# Reshaping a nanobody against a DUF2487 family protein

A tyrosine sits in a loop of this target, a DUF2487 family protein from Bacillaceae, with acidic residues close by and helices nearby. What should a nanobody offer such a surface?

Target sequence: MKWTTSHIDTYLNAKEYVDTAIIPLIPIEWRSDLKGKVSMAEFTTLIVEELERQFKGRVFQILPFTYLSEESEEERVARLKKWDQHLYSGGFKHVVYITADGEWKKVEKELPDMLIWLPSLSLENMDESYAKEIIGQQMKQLLPLITNKWQEEPQEREI

Starting nanobody: QVQLVESGGGSAQPGGSLRLSCAVSGSIDGILFVGWFRQAPGKQRELVARIDSAFGDTNYADSVKGRFTISRDNGWNTVYLQSNSLKPEDSAVYYCNVLYDDEETDLLKNYWGQGTQVTVSS

A model of the two together, with the target as the first chain:
């Protein structure tokens, strides 16, 4: 499922199947390494899109969680917990955070559910066929992480 | 378009077994999930079991876990619910459902069967 008017009616009629939310975590920085930040966002977006395609009917691709680089770790984690709680209250059993920003690994234990970090690969000037192969290689690593998560008990949420 | 016909319902005693079948016809290439749902009088419809077409992953409601098994044949022509150790609380109309991906429209659709009654004596 995607955040579109064409998918939302189907979601509302198939909520029992759709129990996993995917949240892309995307940094915004305009002062330094702008090209690297854009590349990171592009890579993360392609990964999340392919995960939704592979798990179509069970996964909901949520809008990106965006943050400024000057936002503190504590502020980011607090905001993300609010997003997570909202989705959990809406009926999601699993929430998966996907990012190419390695700073999230420092706070992984504070997150309410699963973090997946992938090192960003630049797709600029890459042949389309080769880019599809790179994304496909990432799926071979990611798909088992998600399917194994589904065999485990959902993470508990409390306020 | 997909059409679903459930069978194998009926009466059982507590501790008995029934095997429900869902005959699936039409275009099967777009099947994402097949699910068994049930609805008792005065209650909301609930998901009992589901099987995913791509990975064969199965999931069950807590109330049936360890007692019910969802399976399918190789061609997705028939999906089964093996219902063991039946309880009076399992009495309901059981529905087969298909979540279908219409690749031409990029829309997902639900298809429902008409249901089959399961009655477990108290």
């Amino acid at each position: 499922m995607k955040w579109t008017t064409s998918h939302i009616d189907t979601y509302l009629n198939a909520k029992e199947y759709v129990d996993t939310a995917i949240i892309p975590l995307i940094p915004i920085e305009w002062r330094s390494d702008l090209k690297g930040k854009v590349s990171m966002a592009e890579f993360t977006t392609l990964i999340v899109e392919e995960l939704e395609r592979q798990f179509k009917g069970r996964v909901f691709q949520i809008l990106p969680f965006t943050y400024l680089s000057e936002e503190s770790e504590e502020e980011r984690v607090a905001r993300l917990k609010k997003w997570d709680q909202h989705l959990y209250s809406g009926g999601f059993k699993h929430v998966v955070y996907i990012t190419a920003d390695g700073e999230w690994k420092k706070v992984e234990k504070e997150l309410p559910d699963m973090l997946i970090w992938l090192p960003s690969l630049s797709l600029e000037n890459m042949d389309e066929s080769y880019a599809k192969e790179i994304i496909g290689q990432q799926m071979k690593q990611l798909l088992p992480l998600i399917t194994n998560k589904w065999q485990e008990e959902p993470q508990e949420r409390e306020i | 378009q997909v059409q679903l016909v459930e069978s194998g319902g009926g009466s059982a005693q507590p501790g008995g077994s029934l095997r429900l079948s869902c005959a699936v016809s039409g275009s099967i290439d777009g099947i994402l999930f097949v699910g068994w749902f049930r609805q008792a009088p005065g209650k909301q419809r609930e998901l009992v079991a589901r099987i995913d077409s791509a990975f064969g992953d199965t999931n069950y409601a807590d109330s049936v876990k360890g007692r019910f098994t969802i399976s399918r044949d190789n061609g997705w022509n028939t999906v089964y619910l093996q219902s063991n150790s039946l309880k009076p609380e399992d009495s309901a109309v059981y529905y087969c459902n298909v979540l279908y991906d219409d690749e031409e429209t990029d829309l997902l659709k639900n298809y429902w069967g008409q249901g089959t009654q399961v009655t477990v004596s108290s």

The tyrosine is the target's Tyr17. Numbering runs sequentially along each chain, without an antibody scheme. All structures and binding effects here are computed, and only experiments could confirm them. Each mutant is built from and compared with the incumbent, the best design so far.

## Asn97Trp

The binder's Asn97, in CDR3, hydrogen-bonds to the target's Tyr17 and rests against it. Would tryptophan make a better partner?

The change is predicted to weaken binding greatly, and no reliable bound structure emerges. The indole is probably too bulky to stand in for a small amide.

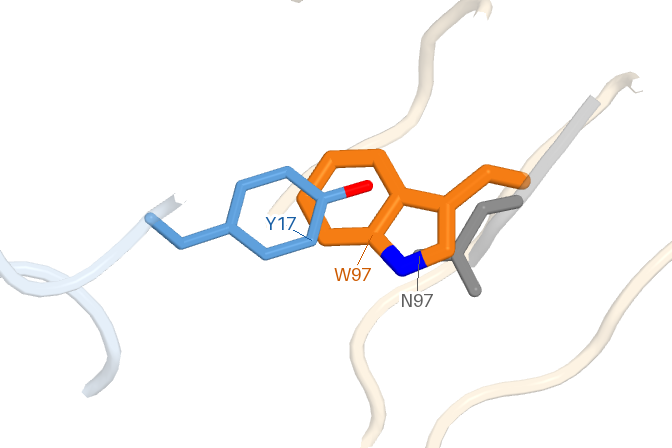
Asn97Trp overlaid on the earlier pose beside Tyr17, with the old side chain gray, the new one orange and target residues blue. Only one of the repeated predictions is pictured each time, with dashes for its possible hydrogen bonds; the discussion ignores those that don't recur across predictions.

## Leu99Pro

Leu99 of CDR3 lies against the target's Tyr17 and Gly57. Can proline do that job?

The complex is predicted to be severely destabilized, leaving the binder's placement uncertain. Proline probably lacks leucine's reach and may distort the backbone.

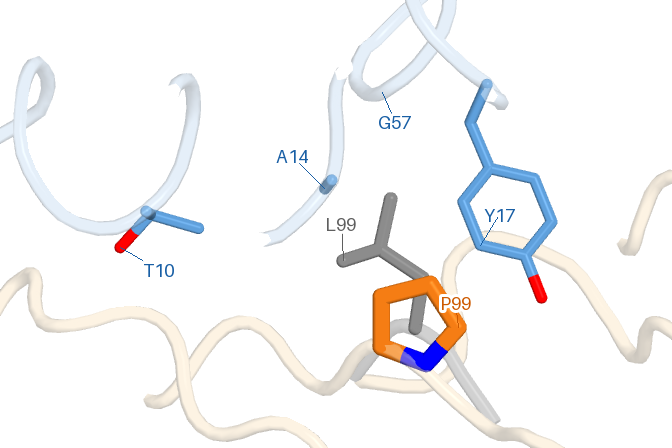
Leu99Pro overlaid on the earlier pose, with target Thr10, Ala14, Tyr17 and Gly57.

## Phe33Tyr/Leu108Ser

Phe33 of CDR1 touches the target's Tyr17, Gly57 and Arg58. Leu108 of CDR3 meets target Met1, Thr10 and Lys56, and its backbone hydrogen-bonds to Thr10. What if both gain a hydroxyl?

Predicted binding weakens sharply, with no trustworthy arrangement of the chains. Burying a hydroxyl without a partner could be costly, but neither change can be singled out.

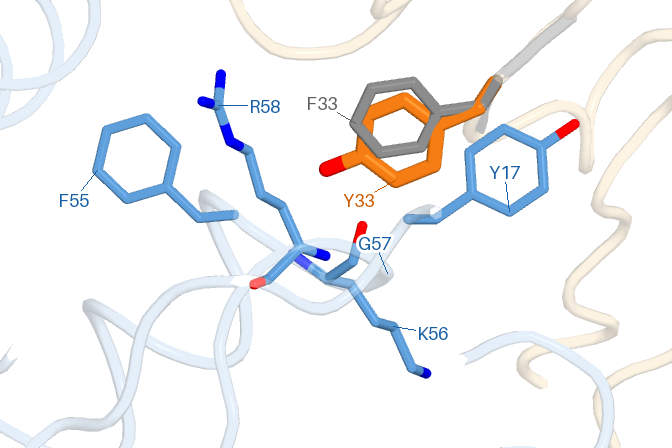
Phe33Tyr overlaid on the earlier pose, with target Tyr17, Gly57 and Arg58.

## Leu99Ile

Consider again the binder's Leu99, against target Tyr17 and Gly57. Is its isomer interchangeable with it?

Isoleucine is predicted to destabilize the complex greatly, and the docking becomes uncertain. Together with proline, this suggests that leucine's shape matters: isoleucine is similarly hydrophobic but branches nearer the backbone.

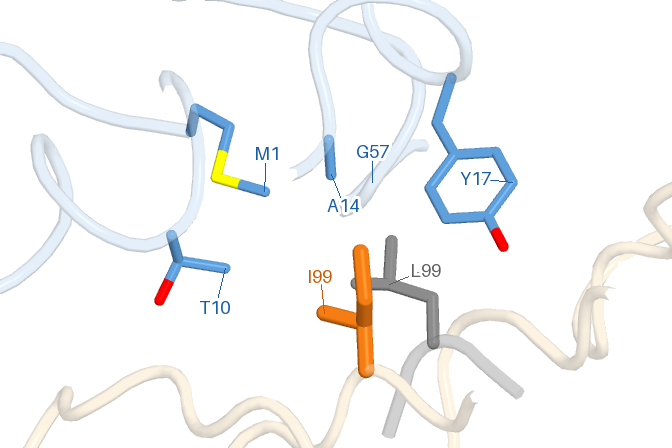
Leu99Ile with target Ala14, Tyr17 and Gly57.

## Asn110Thr

Asn110 of CDR3 only grazes the target's Thr10, Asn13, Ala14 and Tyr17. Does threonine make a difference here?

It is predicted to strengthen binding, and this mutant becomes the incumbent. Thr110 merely brushes target Asn13 and Ala14, so the contacts do not explain the gain.

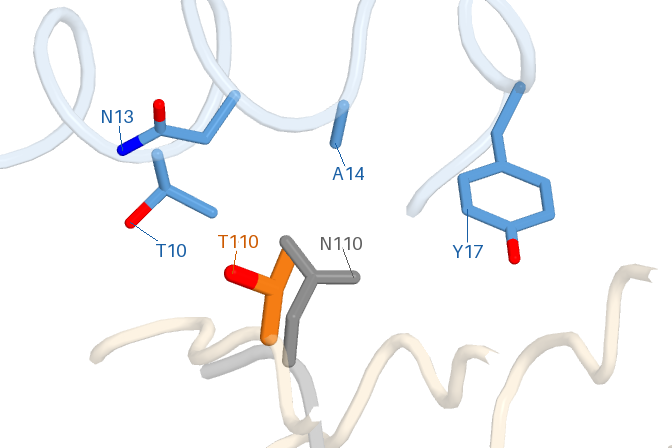
Asn110Thr with target Thr10, Asn13, Ala14 and Tyr17.

## Asp57Ile/Leu108Ala

Asp57 of CDR2 forms a salt bridge with the target's Arg58 and a hydrogen bond with its Gln151. The binder's Leu108 rests on target Met1 and Thr10. What follows from removing the charge and trimming the leucine?

The pair is predicted to stabilize the complex, and both changes are carried forward. Ile57 lies against target Thr147, Ala108 keeps the backbone hydrogen bond to Thr10, and the binder's Leu107 now meets target His7. Nonpolar packing may repay the lost salt bridge, though the credit cannot be divided.

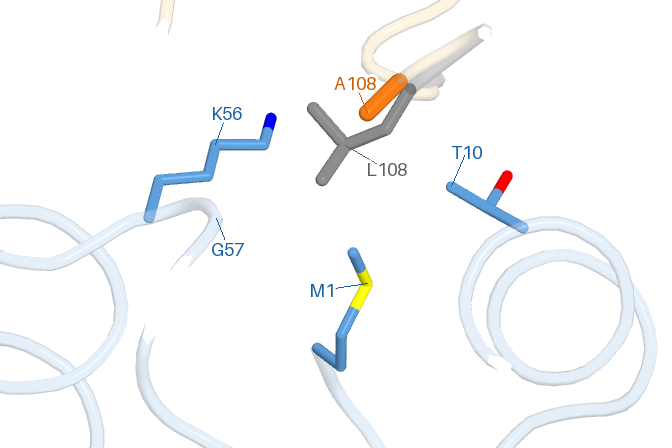
Leu108Ala with target Met1, Thr10 and Lys56.

## Ile57Lys

The binder's Ile57 now leans on the target's Thr147. How would lysine fare there?

Much weaker binding is predicted, so isoleucine stays. Lys57 only skims target Arg58, Thr147 and Gln151, although the binder's Thr110 settles against Asn13. The likely costs are lost packing and a positive charge beside an arginine.

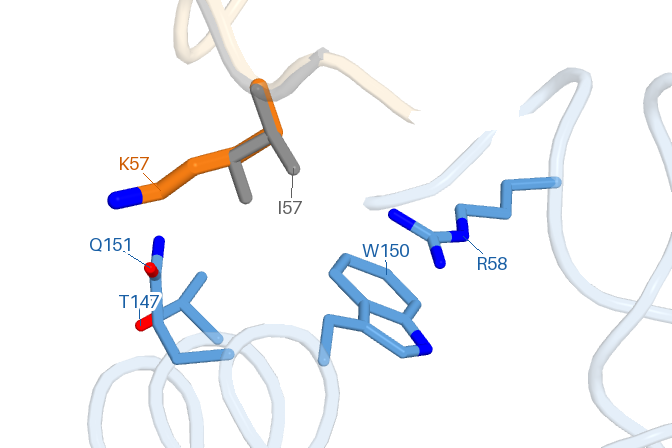
Ile57Lys with target Arg58, Thr147, Trp150 and Gln151.

## Leu32Phe/Asn97Gln

Leu32 of CDR1 contacts the target's Lys56, while the binder's Asn97 hydrogen-bonds to Tyr17. Is there room to enlarge both?

This mutant is predicted to destabilize the complex severely and yields no dependable binding mode. As with tryptophan, extra length at binder position 97 may spoil the fit, but Phe32 could also be responsible.

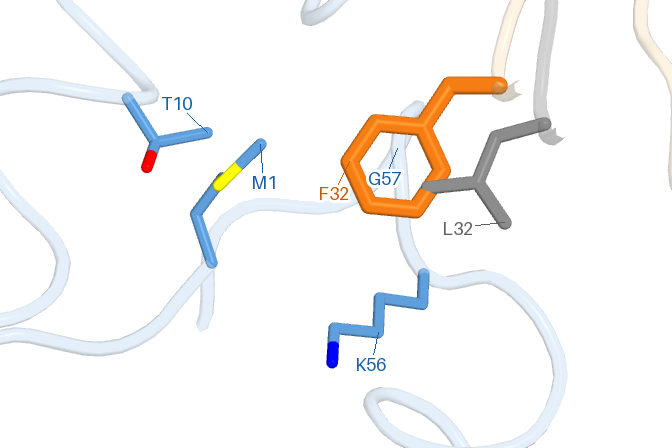
Leu32Phe with target Met1, Thr10, Lys56 and Gly57.

## Arg50Phe/Asp106Ile

Arg50 of CDR2 lies along the target's Tyr17, hydrogen-bonds to the backbone of Glu16 and Tyr17, and pairs with Asp19, despite the like charge of target Arg58 nearby. Asp106 of CDR3 forms a salt bridge with target Lys56. Can hydrophobic side chains replace both?

The prediction is a steep weakening of binding, with no convincing complex. Neither replacement can form a salt bridge, which plausibly matters, but their shares of the loss are unknown.

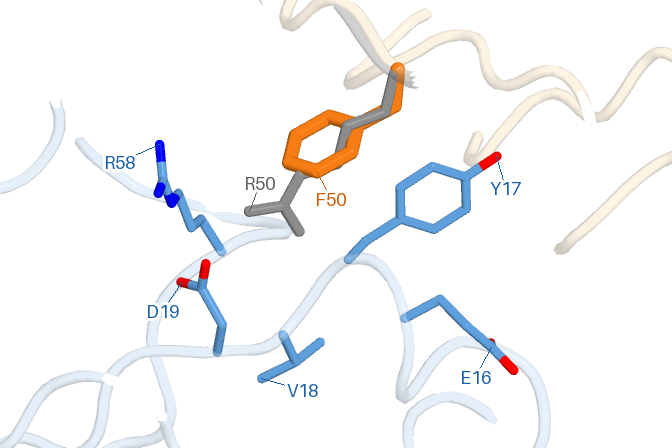
Arg50Phe overlaid on the earlier pose, with target Glu16, Tyr17, Asp19 and Arg58.

## Asp52Met

Asp52 of CDR2 makes no lasting contact with the target. What would methionine do in its place?

This change is predicted to strengthen binding and joins the incumbent. Met52 reaches the target's Phe55, Arg58 and Trp150. Its long, flexible, nonpolar side chain probably suits an aromatic patch that a short carboxylate leaves unused.

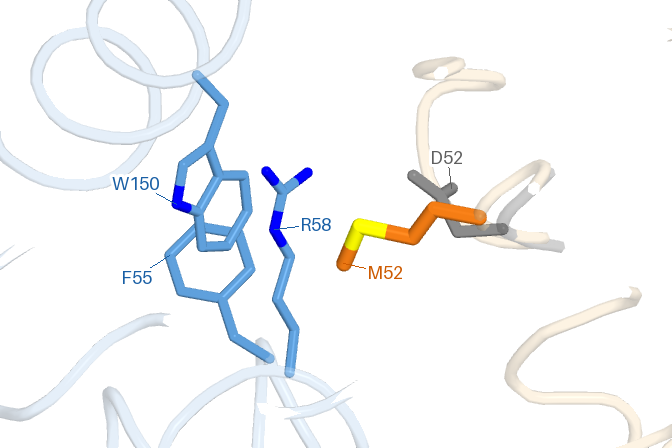
Asp52Met with target Phe55, Arg58 and Trp150.

## Phe55Tyr/Lys109Tyr

The binder's Phe55, in CDR2, rests on the target's own Phe55 and Thr147. Lys109 of CDR3 hardly reaches target Thr10. What happens with tyrosine at both?

A more stable complex is predicted, and both tyrosines are kept. Tyr55 retains the same partners, while Tyr109 has no persistent target contact. Elsewhere, the binder's Ile57 meets target Gln151 and its Thr110 meets Asn13. The benefit may be indirect and cannot be assigned to either change.

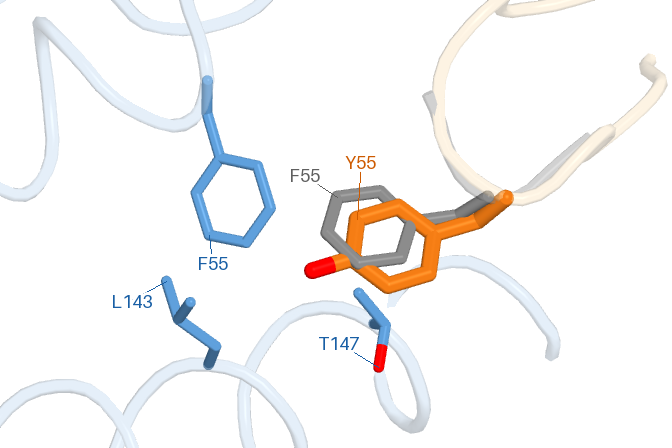
Binder Phe55Tyr with target Phe55, Leu143 and Thr147.

## Ala108Ile

The binder's Ala108 holds the target's Thr10 through a backbone hydrogen bond. Does a larger hydrophobic side chain add anything?

Predicted binding is essentially unchanged, so the incumbent stands. Ile108 keeps the bond and contacts target Met1, Thr10 and Lys56. However, the binder's Leu99 loses target Ala14, Leu107 loses His7, and Asp106 loses its backbone bond to Lys56. Gains and losses apparently cancel.

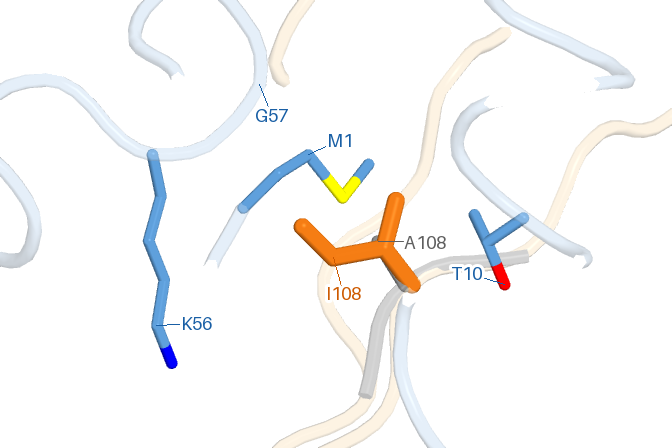
Ala108Ile with target Met1, Thr10 and Lys56.

## Ala108Pro

What if proline replaces the binder's Ala108, given that backbone bond to target Thr10?

The complex is predicted to be about as stable as before, and alanine stays. The bond survives, presumably through the carbonyl, since proline has no amide hydrogen. New packing on target Met1 and Lys56 seems offset as the binder's Ile57 leaves Gln151, Thr110 leaves Asn13, and Asp106 loses its backbone bond to Lys56.

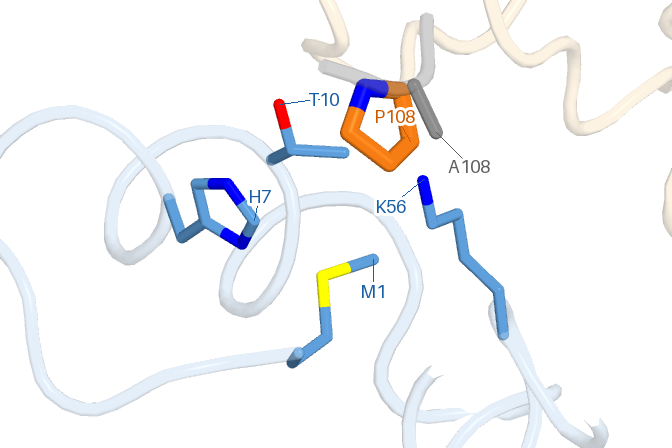
Ala108Pro with target Met1, His7, Thr10 and Lys56.

## Ala108Asn

And what of a polar amide in place of the binder's Ala108, beside target Thr10?

Asparagine is predicted to weaken binding and is not kept. It preserves the backbone bond and touches target Met1 and Thr10. Meanwhile, the binder's Asp101 stops packing against Lys56, Asp106 loses its backbone bond there, and Leu107 leaves His7. Unlike isoleucine or proline, an amide probably offers too little nonpolar surface to repay such losses.

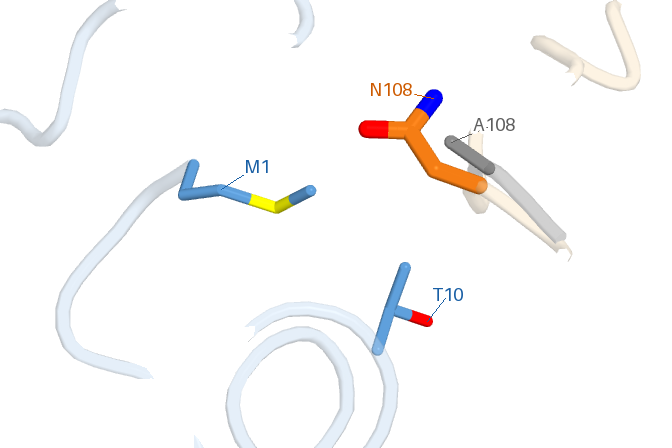
Ala108Asn with target Met1 and Thr10.

## Arg50Tyr

The binder's Arg50 still engages the target's Glu16, Tyr17 and Asp19, close to its Arg58. Could tyrosine, aromatic but able to hydrogen-bond, serve instead?

The change is predicted to destabilize the complex, so arginine remains. Tyr50 lies against target Tyr17 and hydrogen-bonds to Arg58, but the salt bridge and backbone bonds disappear. The binder's Tyr55, Ile57 and Leu99 also lose target Thr147, Gln151 and Gly57, respectively. Arginine's polar network seems worth more than relief from charge repulsion.

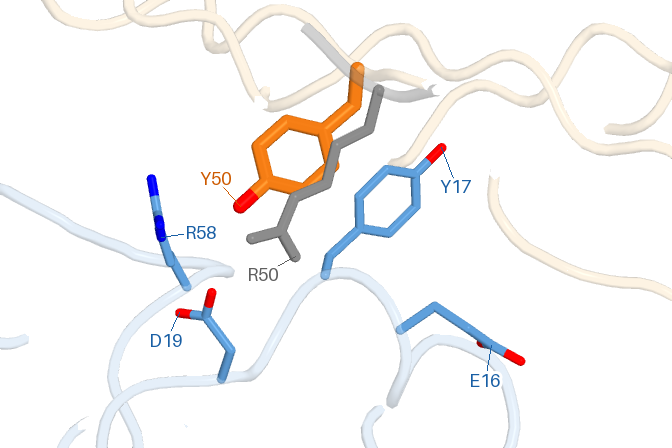
Arg50Tyr with target Glu16, Tyr17, Asp19 and Arg58.

## The resulting design

The best design carries Asp52Met/Phe55Tyr/Asp57Ile/Leu108Ala/Lys109Tyr/Asn110Thr. It is predicted to bind far more strongly than the starting nanobody, and its interface is modelled with confidence.

Final nanobody: QVQLVESGGGSAQPGGSLRLSCAVSGSIDGILFVGWFRQAPGKQRELVARIMSAYGITNYADSVKGRFTISRDNGWNTVYLQSNSLKPEDSAVYYCNVLYDDEETDLAYTYWGQGTQVTVSS

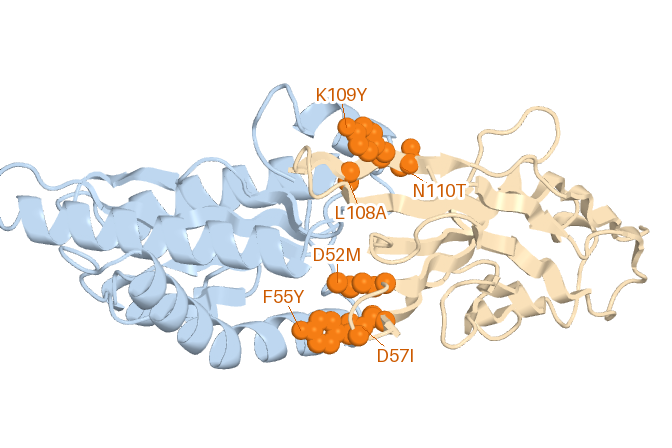
The whole final complex, with the target pale blue, the binder pale orange and side chains that differ from the start as orange spheres.

## What this target wants

The predictions favor preserving the binder residues around the target's Tyr17: a small amide at 97, leucine's shape at 99, and arginine at 50, which also reaches target Asp19. Binder Phe33 lines the same region, and Asp101 and Asp106 pair with target Lys56, though none of these was changed alone.

On the patch formed by the target's Phe55, Thr147 and Trp150, the predictions favor uncharged packing from CDR2: methionine at 52, an aromatic ring at 55 and isoleucine at 57. Binder position 108 contributes a backbone hydrogen bond and accepts alanine, isoleucine or proline. Threonine is preferred to asparagine at 110.

They argue against bulk at binder position 97, proline or isoleucine at 99, an aromatic ring at 50, lysine at 57 and asparagine at 108.